Student: The target is the bacterial phosphocarrier protein HPr.

Target sequence: MDVVQNLKIMNKLGLHARAAAKIVELANSHRSKLYLKKDGHEVDGDSILSILTLACPRGSEVQARIVGEDSEQFMLALQDLFERRFGEHQ

Starting minibinder sequence: MTRAEAIRKAAKIAKNNPKLDEFILEHGDEGFDILLEFLSDVEDKGLTDEEIVEEFFEEVREMAQ

In silico complex, binder last:
Amino acid sequence: MDVVQNLKIMNKLGLHARAAAKIVELANSHRSKLYLKKDGHEVDGDSILSILTLACPRGSEVQARIVGEDSEQFMLALQDLFERRFGEHQ
Amino acid sequence: MTRAEAIRKAAKIAKNNPKLDEFILEHGDEGFDILLEFLSDVEDKGLTDEEIVEEFFEEVREMAQ
Repeated sequence: MDVVQNLKIMNKLGLHARAAAKIVELANSHRSKLYLKKDGHEVDGDSILSILTLACPRGSEVQARIVGEDSEQFMLALQDLFERRFGEHQ
Repeated sequence: MTRAEAIRKAAKIAKNNPKLDEFILEHGDEGFDILLEFLSDVEDKGLTDEEIVEEFFEEVREMAQ
């Protein structure tokens, strides 16, 4: 069953390399597959370079789609990561 | 080459060359900027994706000396 949520980029620097790396690290700690979509463009959430093609500045919304047995737990963790601004103070 | 074009090129190459994602994971935004500059420098030199990866990591090793 797919779990789908829209997530907002709230950190000042947006979805840059270090933020993308934290998403990939989180994806690697779960069994479900993550896909991220913006403006009709969907990428795998397990590749830093693929995530960077989305070009998400602060204020962007990205749709997360998680498919797998732990998809609800993964989505909750992903929501928390976005809400914490990927650990950045701004 | 634009930054957007360089990013797309890097992502295409990374599909079969996981060392690129590993490099970005290790070096962060600084490493990312180094990779994009390299891709722009070798644009239109007719290199295969594998040759690009080989040349990139050879240059990275030289910078560490």

Tutor: All structures and binding effects here are computed predictions, untested by experiment.

Student: A14, in the binder's first helix, rests against the target's L49. I'm tempted to drop A14→V from the panel. Would that mean missing a better binder?

Tutor: No, drop it; predicted binding declines sharply. No reliable bound arrangement emerges, perhaps because a branched side chain crowds L49 where alanine's methyl group fits.

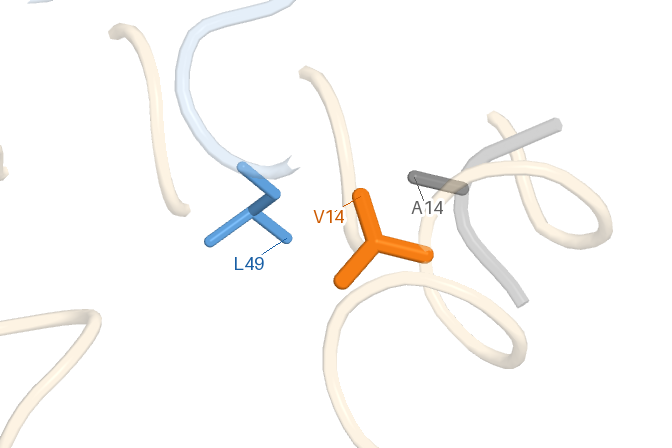
Binder mutation A14→V beside target L49, with the old side chain gray, the new one orange and the target in blue. These views use one predicted model apiece and draw its polar contacts as dashes; a bond that most other predictions lack is treated as absent in the text.

Student: Is A14→I, at that same contact with target L49, a neutral change?

Tutor: No, it's predicted to be very detrimental, and the binder's placement is again uncertain. Isoleucine and valine both branch next to the backbone, which probably suits neither the space nor the helix. The starting design remains the baseline.

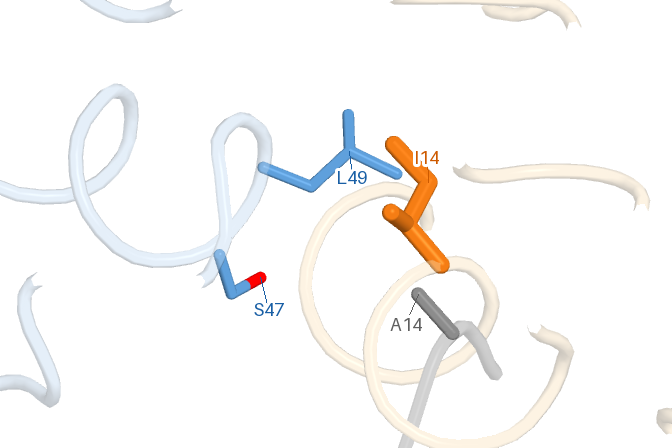
A14→I laid onto the earlier design's pose, with target S47 and L49.

Student: The binder's N17 lies in a loop and has no steady contact with HPr. Is N17→Y harmful or helpful?

Tutor: Helpful, apparently, with a large predicted gain, so this becomes the baseline. Tyrosine makes no consistent target contact either, so the contacts don't explain the improvement.

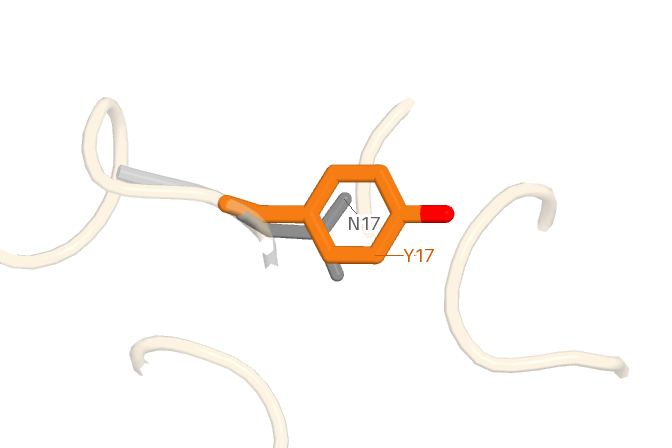
N17→Y, with no target residue close enough to be drawn.

Student: I24, in the binder's second helix, nestles against target I48 and L49. Can you tell me whether I24→N damages the interface?

Tutor: Yes, binding is expected to suffer badly. The design has no convincing bound position. A polar amide is probably a poor partner for two hydrophobic side chains, which cannot replace its hydrogen bonds to water.

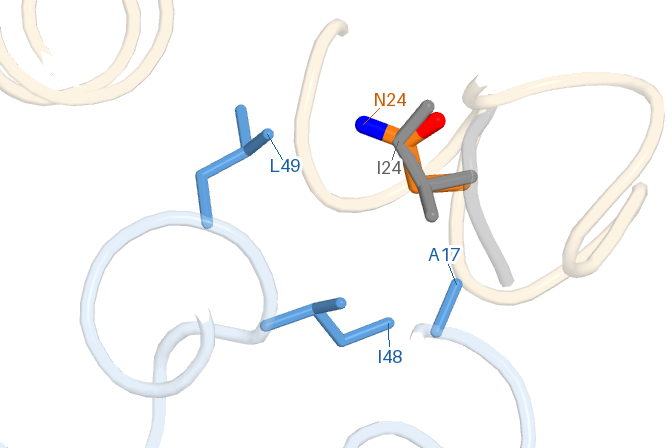
I24→N with target A17, I48 and L49.

Student: I7, in the binder's first helix, touches target L52 and T53. How does binding shift, if at all, with I7→N?

Tutor: It doesn't shift appreciably in the prediction, so the baseline keeps I7. Asparagine loses L52 but still touches T53 and hydrogen-bonds to its backbone. Other contacts rearrange: binder A10 and A11 leave target L49, while binder L20 meets it. The gains may simply offset the losses.

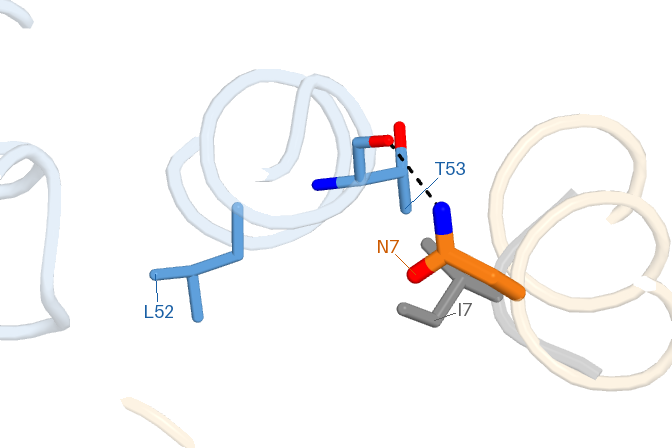
I7→N with target L52 and T53, the old binder laid onto the new pose.

Student: Back at the binder's contact with target I48 and L49, does I24→K leave affinity intact?

Tutor: No, predicted affinity drops steeply, and the complex cannot be modelled with confidence. Lysine would bring a charge against a hydrophobic patch, and burying it without a partner is likely costly.

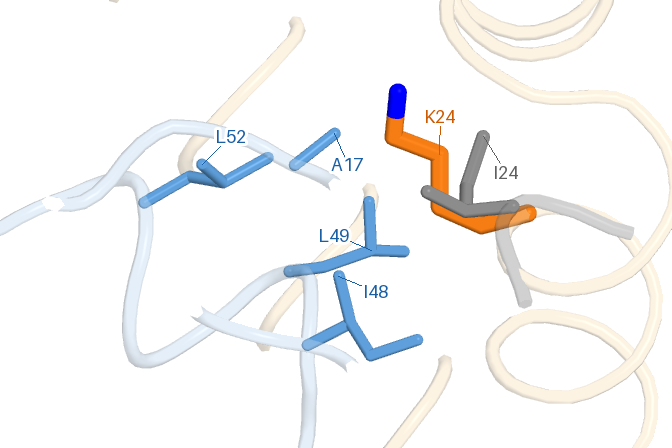
I24→K with target A17, I48, L49 and L52.

Student: L25, in the binder's second helix, lies against target A21, E25 and I48. Would dropping L25→A mean missing a better binder?

Tutor: Yes, keep it; it's predicted to bind far better and joins N17→Y in the baseline. Alanine only grazes target R18, A21 and I48, while binder D21 gains a contact with I48. Removing bulk may let the helix settle more comfortably, so a side chain that touches the target isn't necessarily helping.

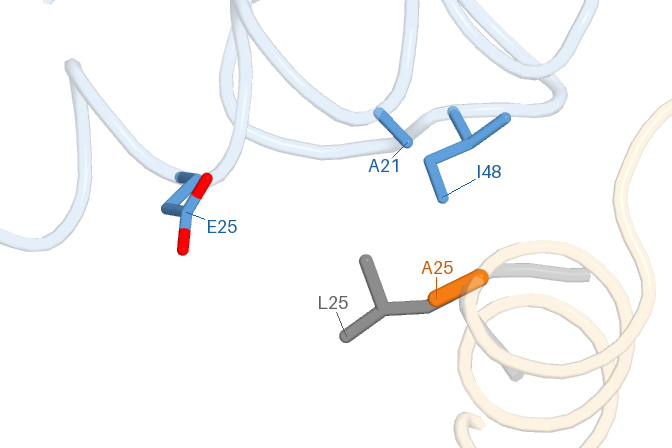
L25→A with target A21, E25 and I48.

Student: D41, in the binder's third helix, makes no lasting contact with HPr. Is D41→R neutral as far as binding goes?

Tutor: Yes, it's predicted to be about neutral, and D41 stays. Arginine doesn't engage the target either, so the charge reversal is probably too remote to matter.

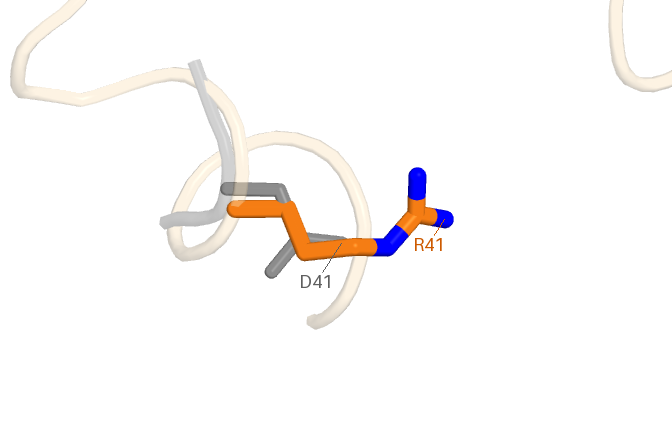
D41→R, with no target residue near enough to show.

Student: D29, also in the binder's third helix, touches target H16 and A17, hydrogen-bonding to H16 and to the backbone of A17. Is D29→E harmful or helpful?

Tutor: Harmful, apparently; modelled binding weakens. Glutamate keeps the A17 interactions but loses H16. Since the charge is unchanged, the extra length probably carries the carboxylate past the spot where it can reach both partners.

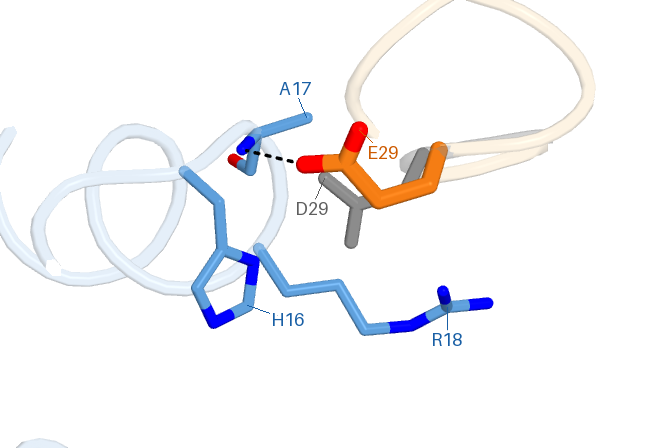
D29→E with target H16, A17 and R18.

Student: D21, in the binder's second helix, sits against target S47 and I48. It hydrogen-bonds to S47 and to the backbone of target I48 and L49. Does D21→T damage the interface?

Tutor: Yes, predicted binding suffers greatly, with no dependable docking. Aspartate seems to cap the start of a target helix, where exposed backbone NH groups welcome a negative charge. Threonine, neutral and shorter in reach, probably cannot reproduce that network.

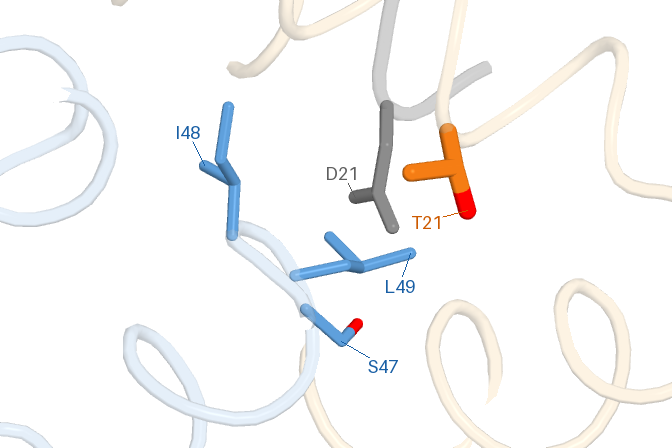
D21→T with target S47, I48 and L49.

Student: F32, in the binder's third helix, contacts target A17, L49 and L52. Could you tell me how binding shifts, if at all, with F32→Y?

Tutor: It isn't expected to shift much, so the baseline is unchanged. Tyrosine keeps L49 and L52 but loses A17, and binder I7 parts from target L52. The retained ring seems to do much the same job, with no net benefit from the hydroxyl.

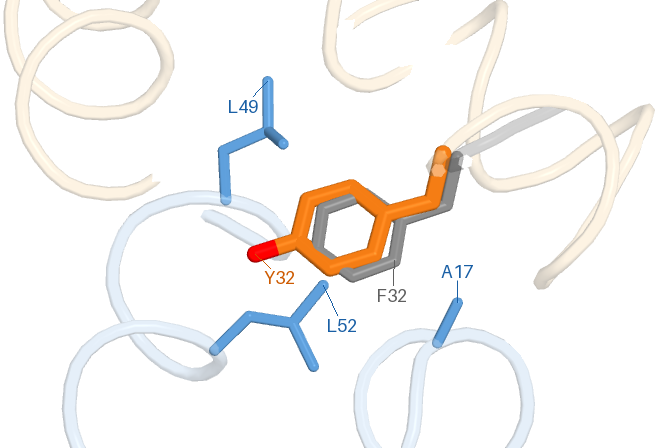
F32→Y with target A17, L49 and L52.

Student: Returning to the binder aspartate that links target H16 and A17, does D29→Q leave affinity intact?

Tutor: No, computed affinity drops a long way. Glutamine retains only the hydrogen bond to the A17 backbone, and binder L35 loses target L49. It has glutamate's extra length and also lacks the charge, which may explain the heavier penalty.

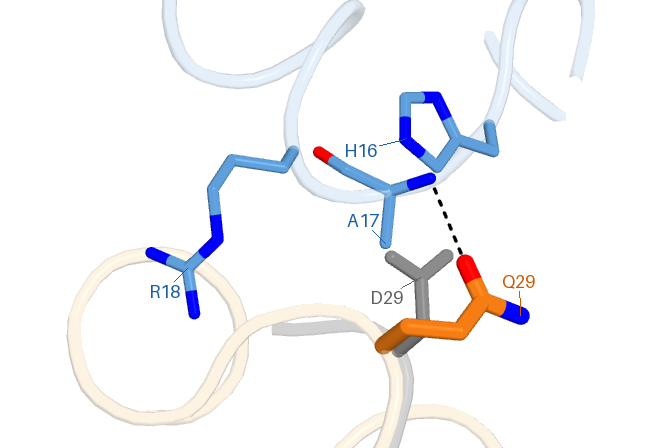
D29→Q with target H16, A17 and R18.

Student: The binder's G28, in a loop, just brushes target A17 and R18. If I drop G28→W, am I missing a better binder?

Tutor: No, drop it; predicted binding declines. Tryptophan does lean on R18, and binder D29 gains a hydrogen bond to that residue's backbone. Those additions don't explain a loss, but the loop may need a backbone shape that glycine adopts most easily.

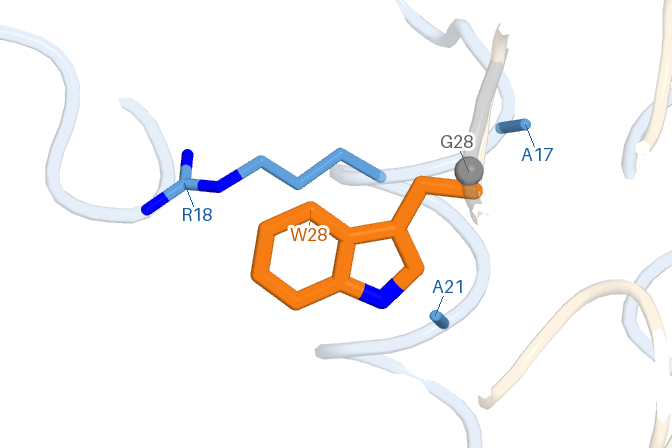
G28→W with target A17, R18 and A21.

Student: Is G28→V, at the same glancing contact with target A17 and R18, a neutral mutation?

Tutor: No, it's strongly detrimental in the prediction. Valine contacts R18, and binder D29 forms a salt bridge with R18 but loses target H16. Binder D21 also loses its packing against target I48. A branched residue may distort the loop and pull the neighbouring aspartate out of place.

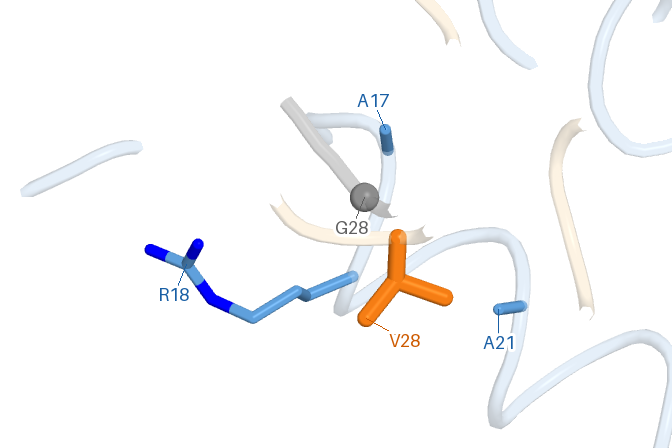
G28→V with target A17, R18 and A21.

Student: Where the binder's I24 meets target I48 and L49, is I24→F harmful or helpful?

Tutor: Harmful, apparently, and by a wide predicted margin. No trustworthy complex emerges. Phenylalanine is hydrophobic, yet it fares poorly like asparagine and lysine, suggesting that this site needs isoleucine's size and shape as well as its nonpolar character.

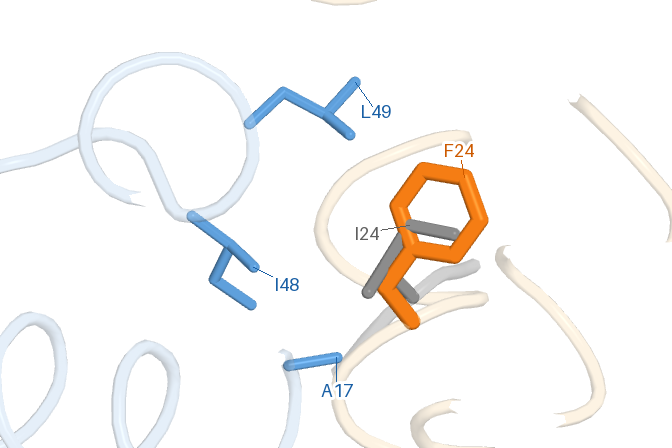
I24→F with target A17, I48 and L49.

Student: The binder's F32 ring lies against target A17, L49 and L52. Would you be able to tell me whether F32→L damages the interface?

Tutor: No damage is predicted; it likely benefits binding, and it enters the baseline. Leucine keeps only L52. Binder R8 now reaches target T53, while binder A14 loses target L49. A smaller side chain may let the helices seat better than either aromatic ring does, though the contacts alone don't settle it.

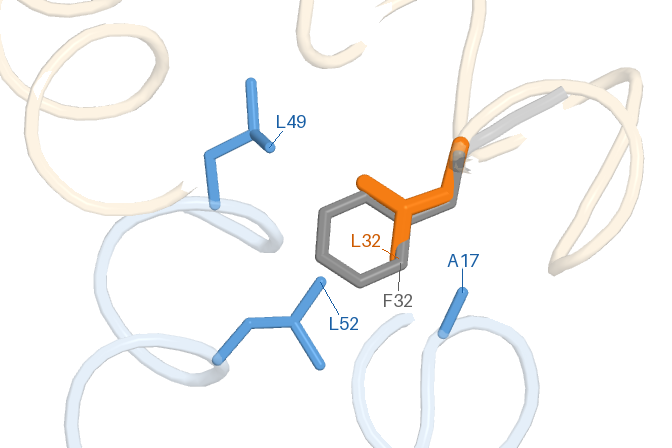
F32→L with target A17, L49 and L52.

Student: Which design comes out best overall?

Tutor: N17→Y/L25→A/F32→L. It's predicted to bind far better than the starting design, and its interface is modelled with confidence.

Final sequence: MTRAEAIRKAAKIAKNYPKLDEFIAEHGDEGLDILLEFLSDVEDKGLTDEEIVEEFFEEVREMAQ

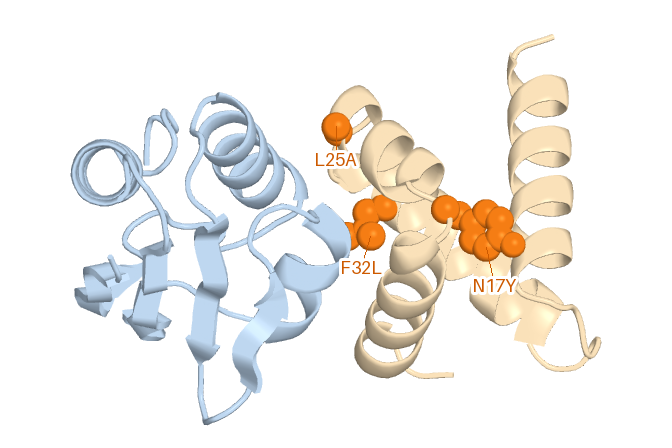
The whole final complex, with the target pale blue, the binder pale orange and the side chains that differ from the start as orange spheres.

Student: So what does HPr want from a binder?

Tutor: The predictions favor precisely placed aspartates beside a snug hydrophobic patch. Binder D21 holds target S47 and the backbone of I48 and L49, while binder D29 links target H16 with the backbone of A17. Binder I24 covers target I48 and L49, helped at L49 by the small binder residues A10 and A11.

Around that core, they favor modest side chains on the binder: alanine at 14 and 25, glycine at 28, and leucine at 32 against target L52. Tyrosine is preferred at binder position 17 for reasons the contacts don't reveal. Binder position 7, beside target L52 and T53, accepts isoleucine or asparagine, and position 41 tolerates a charge reversal.

On the binder, the predictions argue against threonine at 21, a longer side chain at 29, polar, charged or aromatic replacements at 24, and added bulk at 14 or 28, even when that bulk brings new contacts.